# Reading an Interface: A Four-Helix Minibinder on a TY-Chap Domain

The surface considered here is a patch of helices with a greasy centre and an acidic rim, bordered by a strand and loops. It belongs to the TY-Chap central domain-containing protein from Leucobacter. Every structure and outcome below was computed, not measured, so statements about binding are model predictions, not laboratory findings.

Target sequence: MTDITAQKELVQAHMGSLFDGVEMDNDGDLSIRYGSSRVFVRVHEFAEDSALAMVFSPLLSNVENTAELRDYVAFSGADYVFGSFLLIDRGEGKVDLLMKHNLLADHLVADELGFVVAGIASTCDELAAELAGRFGGEVFHPEAPEEAAQ

Starting binder, 68 residues: SLLDFLRKKRDEGASNEEIVEALIRRLGGDRDAAFRAAMELFIAKIRSGSDDREDARLLRRLLQVFFQ

Structure prediction before any mutation:
């Protein structure tokens, strides 16, 4: 039986050992919240005997799809060891901006997952307001009573 | 603490590369130990959801030096 239960359990165990407050949604996506960011980890079958851990964080939503934004996305990758920006077309000249990094989940070690998740969390937390000011759109704000309450 | 050492080097105007070199030297020239120590500090900052997000940014930038 080619299923990815072992890879899902491995990633979940790593996330729990690395971070506090790990959430799981109804689709099985794991996540953490850090500042203004929420970083998700989705484990899915990549090939018959192999799974990916997709680490991703939405950064901006509903931003104008300008040449300046596309140039920024295309050329800023050299500044980040883990994580790459990408744009999701929303139609009507608008896009969402997110950061993503894929890892092979089959024998993933905790330190590698930890650095990628933490790196994307810190990066997106730092950049969201700056990039919204430069390019417009809305900073992705995870629904987080923690931020609103205190 | 190790984090205080890193902050002090930053406050003294050291570049990220200079801070990493200082960290490696402080840990006996052991680059792998320096990387692991910086990584543990970084993940701890993210784990706690610390209000001190500048520490996390510093640590992330130092870790990136190890890959360059």
């Amino acid at each position: 039986m080619t299923d990815i239960t072992a890879q899902k359990e491995l990633v979940q165990a790593h996330m729990g050992s690395l971070f506090d407050g790990v959430e799981m949604d109804n689709d099985g996506d794991l996540s953490i919240r850090y500042g203004s960011s929420r970083v998700f980890v989705r484990v899915h079958e990549f090939a018959e005997d192999s799974a990916l851990a997709m680490v991703f964080s939405p950064l901006l939503s509903n931003v104008e799809n300008t040449a300046e934004l596309r140039d920024y996305v295309a050329f800023s990758g050299a500044d980040y060891v883990f994580g790459s920006f990408l744009l999701i077309d929303r139609g009507e000249g608008k896009v969402d901006l997110l950061m993503k990094h894929n890892l092979l989940a089959d024998h993933l070690v905790a330190d590698e997952l930890g650095f990628v998740v933490a790196g994307i969390a810190s990066t997106c937390d730092e950049l969201a307001a700056e990039l919204a000011g430069r390019f417009g759109g809305e900073v992705f704000h995870p629904e987080a009573p923690e931020e609103a309450a205190q | 603490s190790l984090l205080d050492f890193l902050r002090k080097k930053r406050d003294e105007g050291a570049s990220n590369e200079e801070i990493v070199e200082a960290l490696i030297r402080r840990l006996g020239g052991d680059r792998d130990a320096a990387f692991r120590a910086a990584m543990e500090l970084f993940i701890a900052k993210i784990r706690s959801g610390s209000d001190d997000r500048e520490d996390a940014r510093l640590l992330r930038r130092l870790l990136q030096v190890f890959f360059q």

The binder covers this patch with its helices 3 and 4. At the target's hydrophobic centre, F115 and A118 meet the binder's M39, F42, I43, I46, L63 and F67. Nearby, the target's L18 and F19 lie beneath the binder's I43 and R47. Along the rim, the target's D125 and E126 face a row of binder arginines: R53, R57, R60 and R61. The binder's Q64 reaches the backbone of the target's D79.

Each trial below changes one or two binder residues and is compared with the running best, which at first is the starting design.

## Trial 1: K45V and S50M

K45, on helix 3, and S50, in the loop before helix 4, each only grazed the target's Y34. The edits replaced a charged side chain and a small polar one with hydrophobic ones.

The pair underperformed the running best in silico, so neither edit was kept. M50 did come to rest on Y34, while V45 still hardly met it. The contacts do not explain the loss; one possibility is that the added greasy surface was poorly buried.

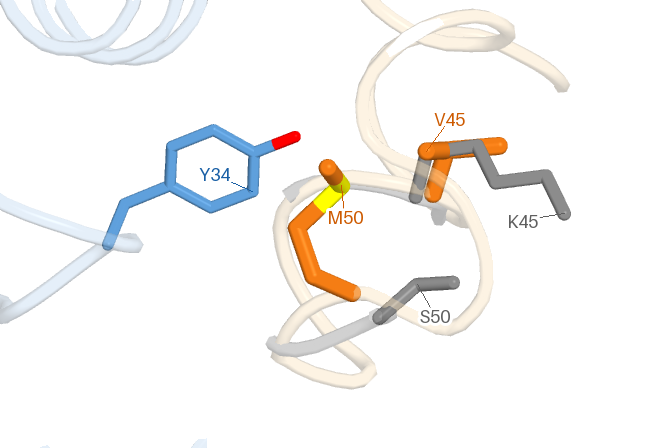
Edits K45V and S50M beside target residue Y34; old side chains are gray, new ones orange and target residues blue. Throughout, dashed lines are the polar contacts of just the one model drawn; the text follows the consensus of the predictions, so the two can differ.

## Trial 2: F42A

F42 sits mid-helix 3, its ring against the target's F115, A118, G119 and S122. The edit cut that ring back to a single methyl group.

Predicted affinity fell sharply, and F42 stayed. The model no longer settled on a dependable placement, so A42's contacts cannot be read. The likely reason is lost hydrophobic contact: alanine is too small to replace an aromatic ring.

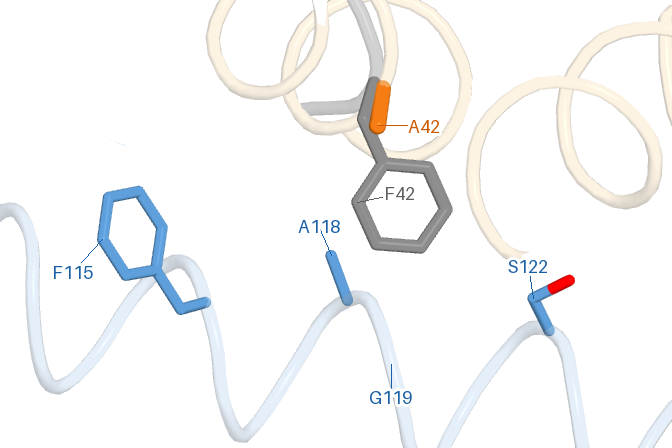
Edit F42A, with target residues F115, A118, G119 and S122.

## Trial 3: F42W and R60K

This trial enlarged the same aromatic residue and also changed R60 on helix 4. R60 hydrogen-bonded to S122, through both its backbone and side chain, and to T123, and formed a salt bridge with E126. Lysine keeps the positive charge but has fewer hydrogen-bonding groups.

The double variant is expected to be a much weaker binder, and the running best was unchanged. Again no trustworthy arrangement emerged. Tryptophan's bulk or the loss of arginine's hydrogen bonds could be responsible; the trial cannot separate them.

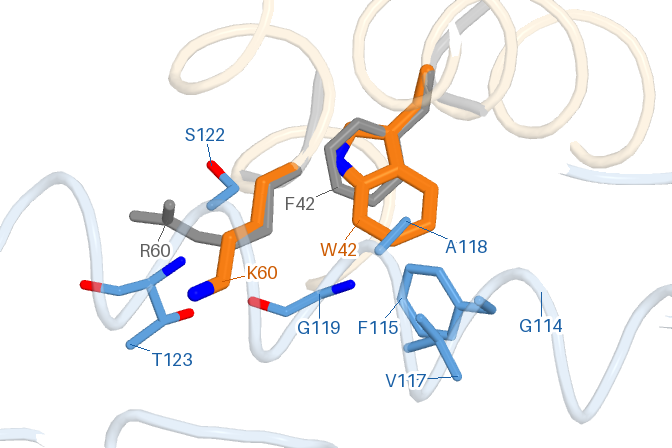
Edits F42W and R60K, laid onto the earlier design's pose, near target residues F115, A118, G119, S122 and T123.

## Trial 4: M39R and I46V

M39 lay against F115 from helix 3. I46, two turns along, touched F19, Y34 and A118. One edit brought in a positive charge; the other trimmed a hydrophobic side chain slightly.

Together they outperformed the running best by a wide margin in silico, and both were carried forward. R39 kept its contact with F115 and added a salt bridge to the target's D111, while V46 held all three of its predecessor's contacts. R47 also gained a salt bridge with D20 but lost its hydrogen bond to L18's backbone. Opposite charges meeting at D111 may have helped, though the two edits were not tested apart.

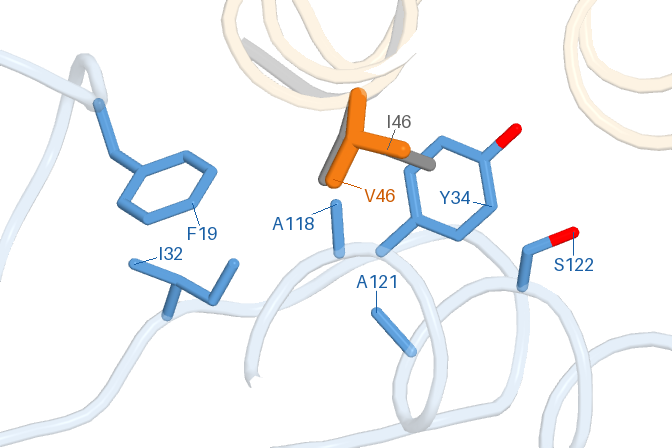
Edit I46V, with target residues F19, Y34 and A118 among those drawn.

## Trial 5: R47A and Q64K

R47, near the end of helix 3, lay over L18 and F19 and paired with D20. Q64, late in helix 4, rested on V81. The first edit removed a long charged side chain; the second introduced one.

The pair was predicted to improve affinity, and both edits joined the running best. A47 touched only F19, and V46 lost its own contact there. K64 stayed on V81 and hydrogen-bonded to D79's backbone. That new bond may have outweighed the lost contacts, but credit cannot be divided between the edits.

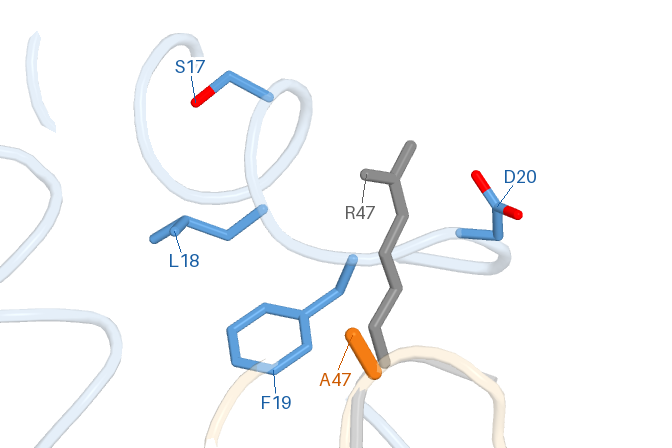
Edit R47A, with target residues S17, L18, F19 and D20.

## Trial 6: S50P

S50, in the loop between helices 3 and 4, had no lasting contact with the target. Proline is less polar and much more rigid than serine.

The edit is expected to enhance affinity, and P50 was carried forward. It settled against Y34 and G35. R53 gave up its packing against Y34, G35 and D125 but gained a salt bridge with E143. Proline's nonpolar ring probably suits the aromatic face of Y34.

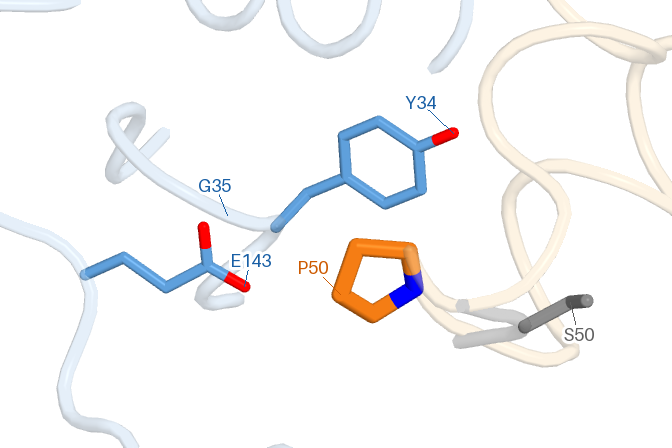
Edit S50P, the old binder laid onto the new pose, with target residues Y34, G35 and E143.

## Trial 7: F42N and R60T

F42 still filled the centre, against F115, A118, G119 and S122, and R60 still held S122, T123 and E126. The edits exchanged an aromatic ring for a polar amide and a charged side chain for a short neutral one.

This variant is predicted to bind far more weakly, and neither edit was kept. The binder took up a different pose, in which N42 formed hydrogen bonds with V81, F82, G119 and T123, while T60 moved against F115. Even so many polar contacts apparently did not make up for the lost ring and charge.

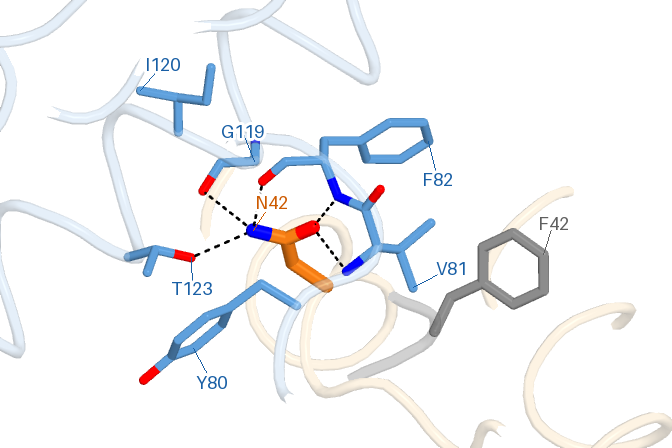
Edit F42N, the old binder laid onto the new pose, near target residues V81, F82, G119 and T123.

## Trial 8: G49D

G49, just before P50 in the loop, merely brushed Y34. The edit gave this position a negatively charged side chain.

Predicted affinity dropped steeply, and G49 was retained. D49 made no lasting contact. P50 came away from G35, and R53 returned to Y34, G35 and D125, losing its salt bridge with E143. A plausible reading is that the larger, charged residue disturbed the loop.

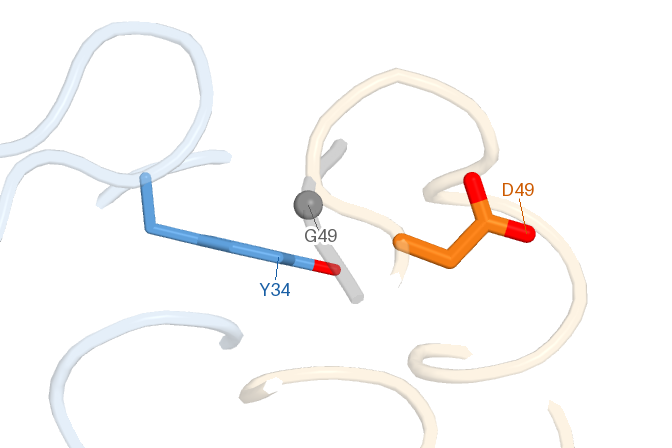
Edit G49D beside target residue Y34.

## Trial 9: R39L and P50A

In the running best, R39 lay against F115, its earlier salt bridge to D111 no longer evident. P50 rested on Y34 and G35. Leucine removed the charge at 39, and alanine removed the ring at 50.

The double variant underperformed badly in silico, leaving the running best as it was. L39 touched both D111 and F115, but A50 held nothing steadily, and R53 lost E143. The missing proline contacts offer one likely reason, though leucine's share is unknown.

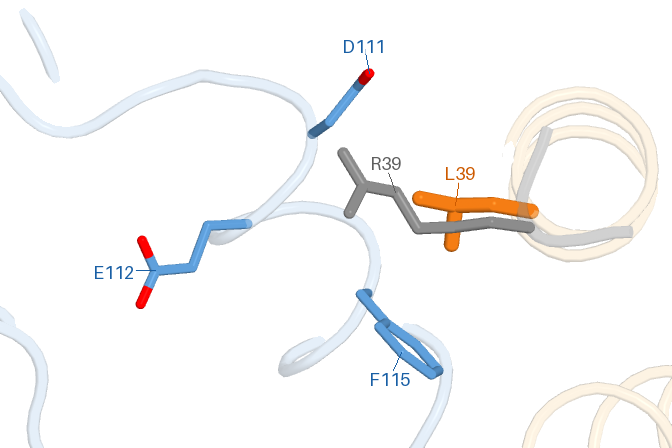
Edit R39L, with target residues D111, E112 and F115.

## Trial 10: F42W and A56Y

Tryptophan again replaced F42 at the hydrophobic centre, this time alongside a change at A56. That small helix 4 residue only skimmed Y34 and S122, and tyrosine is far bulkier.

The pair is expected to reduce affinity greatly; neither edit was adopted. No reliable pose was found, so the new contacts are unknown. Excess bulk is a reasonable suspicion, at either position or both.

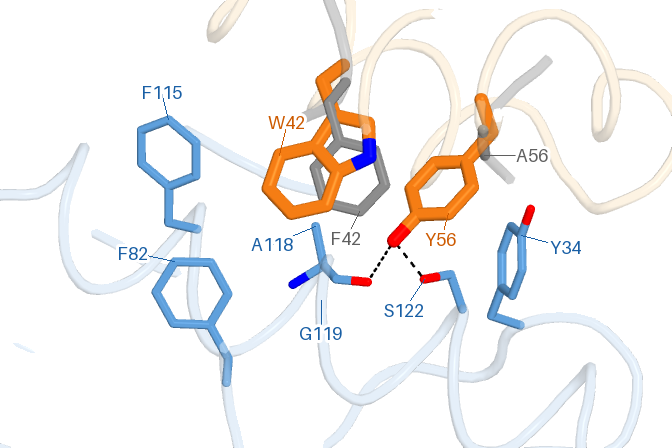
Edits F42W and A56Y near target residues Y34, F115, A118, G119 and S122.

## Trial 11: R57H

R57, on helix 4, formed a salt bridge with D125 and lay against E126. Histidine is shorter and usually carries little positive charge at neutral pH.

The variant is expected to be a weaker binder, and R57 remained. H57 kept its contact with E126 but lost the salt bridge to D125, while R60 lost its side-chain hydrogen bond to S122's backbone. Weaker charge pairing with the acidic rim is the likely reason.

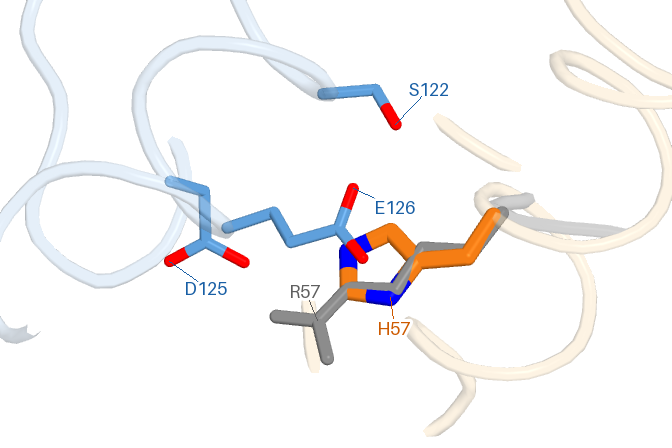
Edit R57H, with target residues S122, D125 and E126.

## Trial 12: A47F and P50V

A47 touched F19, and P50 covered Y34 and G35. The edits placed a large aromatic ring at the first position and a branched, nonpolar side chain at the second.

Predicted affinity fell heavily, and both edits were dropped. F47 reached L18, F19 and D20, more than alanine had, but V50 found no stable contact and R53 lost E143. The gain near F19 evidently did not compensate, perhaps because the loop contacts were lost.

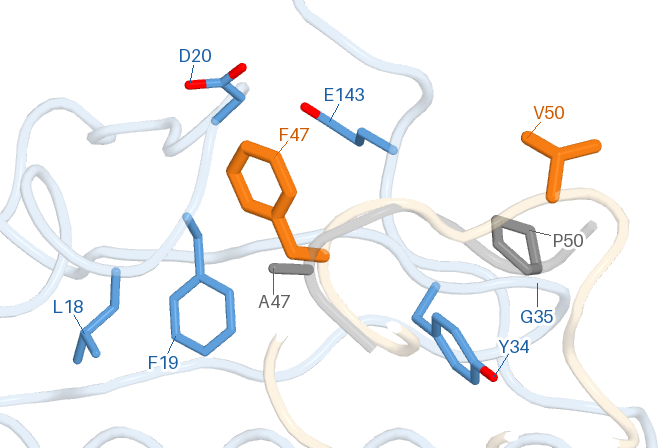
Edits A47F and P50V near target residues L18, F19, D20, Y34, G35 and E143.

## Trial 13: A56Y

Here the change at A56 stood alone. The alanine sat close to Y34 and S122 without pressing on either.

The edit is expected to hurt binding severely, so A56 stayed. The model again gave no dependable pose. Tyrosine's size is the probable problem where the binder helix runs close to the target.

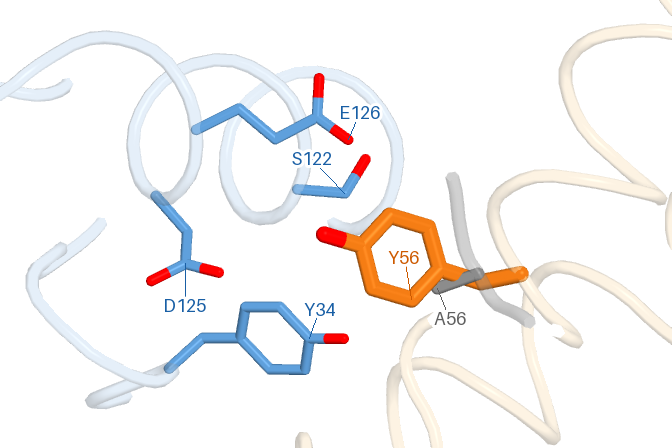
Edit A56Y, with target residues Y34, S122, D125 and E126.

## Trial 14: R39Q

R39 rested on F115. Glutamine is also polar but uncharged, and somewhat shorter.

Predicted affinity was essentially level, and the running best kept R39. Q39 preserved the contact with F115, and the binder's D51 newly touched Q150. The full charge at 39 therefore seems dispensable in this context.

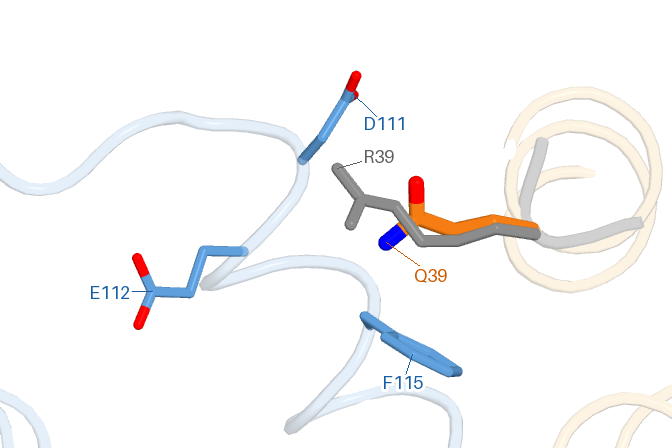
Edit R39Q, with target residues D111, E112 and F115.

## Trial 15: R53K and L63V

R53 bridged D125 and E143, and L63 lay against F115. Both edits were conservative: one kept the charge, the other a smaller hydrophobic side chain.

Even so, the pair is predicted to be a far weaker binder, and neither edit was retained. K53 held D125 but not E143, V63 still met F115, and R60 lost its hydrogen bond to T123. The lost salt bridge may matter, but valine's contribution was not isolated.

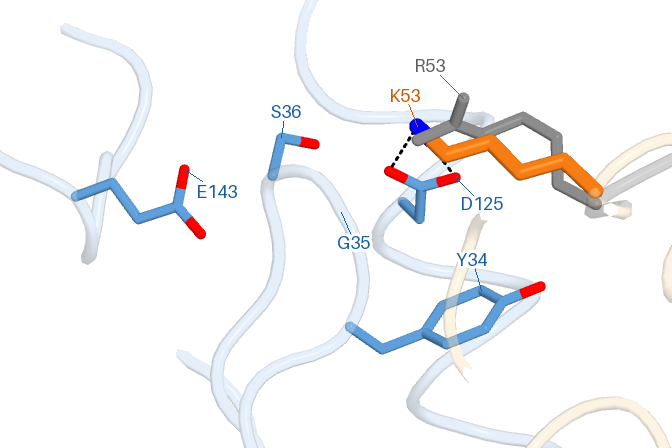
Edit R53K, with target residues Y34, G35, D125 and E143.

## Trial 16: R39Y and F42T

R39 and F42 both touched F115, with F42 also reaching A118, G119 and S122. Tyrosine put a ring at 39, while threonine took one away at 42.

The combination fared far worse in silico, and the running best stood. Y39 hydrogen-bonded to the backbone of D111 and E112 and rested on D111 and F115, but T42 scarcely met A118. R53 lost E143, and F67 lost F115. The emptied centre is the likelier cause.

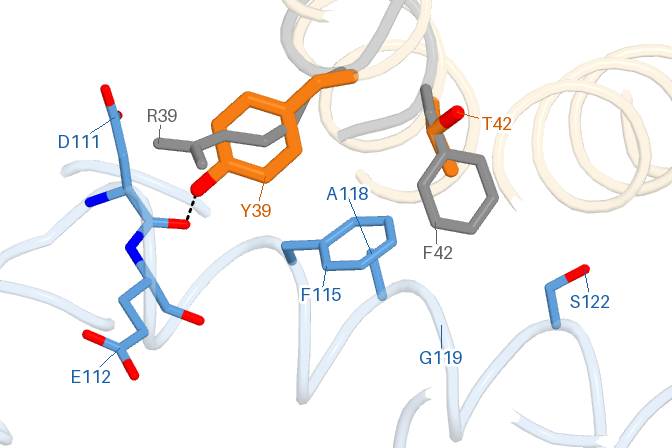
Edits R39Y and F42T near target residues D111, E112, F115, A118, G119 and S122.

## The overall best design

The overall best was the design reached in trial 6, carrying M39R, I46V, R47A, Q64K and S50P. It is predicted to be a far stronger binder than the starting design, with a confidently modelled interface.

Final binder sequence: SLLDFLRKKRDEGASNEEIVEALIRRLGGDRDAAFRAARELFIAKVASGPDDREDARLLRRLLKVFFQ

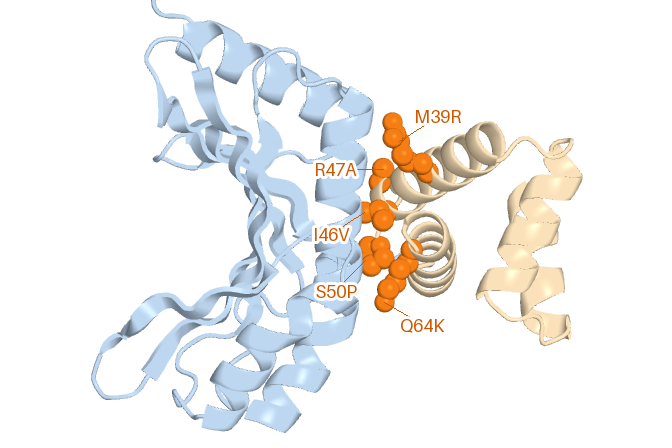
The whole final complex, target pale blue and binder pale orange, with side chains that differ from the start as orange spheres.

## What this target wants from a binder

The predictions favor a hydrophobic core ringed by positive charge. Position 42 should hold phenylalanine against F115, A118, G119 and S122: alanine alone was costly, and tryptophan, asparagine and threonine all failed in pairs. I43, L63 and F67 complete the greasy contact, and a modest valine serves at 46.

Toward D125, E126 and E143, the predictions favor arginines at 53, 57, 60 and 61. Only R57 was tested alone, where histidine weakened the prediction; R61 was never varied. Lysine at 64 suits V81 and D79's backbone, though it arrived together with R47A.

At 39, a polar side chain that still covers F115 appears sufficient, since arginine and glutamine came out level. In the loop, proline at 50 is favored over serine, and glycine at 49 over aspartate. Position 56 should stay small. What to avoid is bulk at 56, a negative charge at 49, and any trade of the ring at 42 for polar contacts.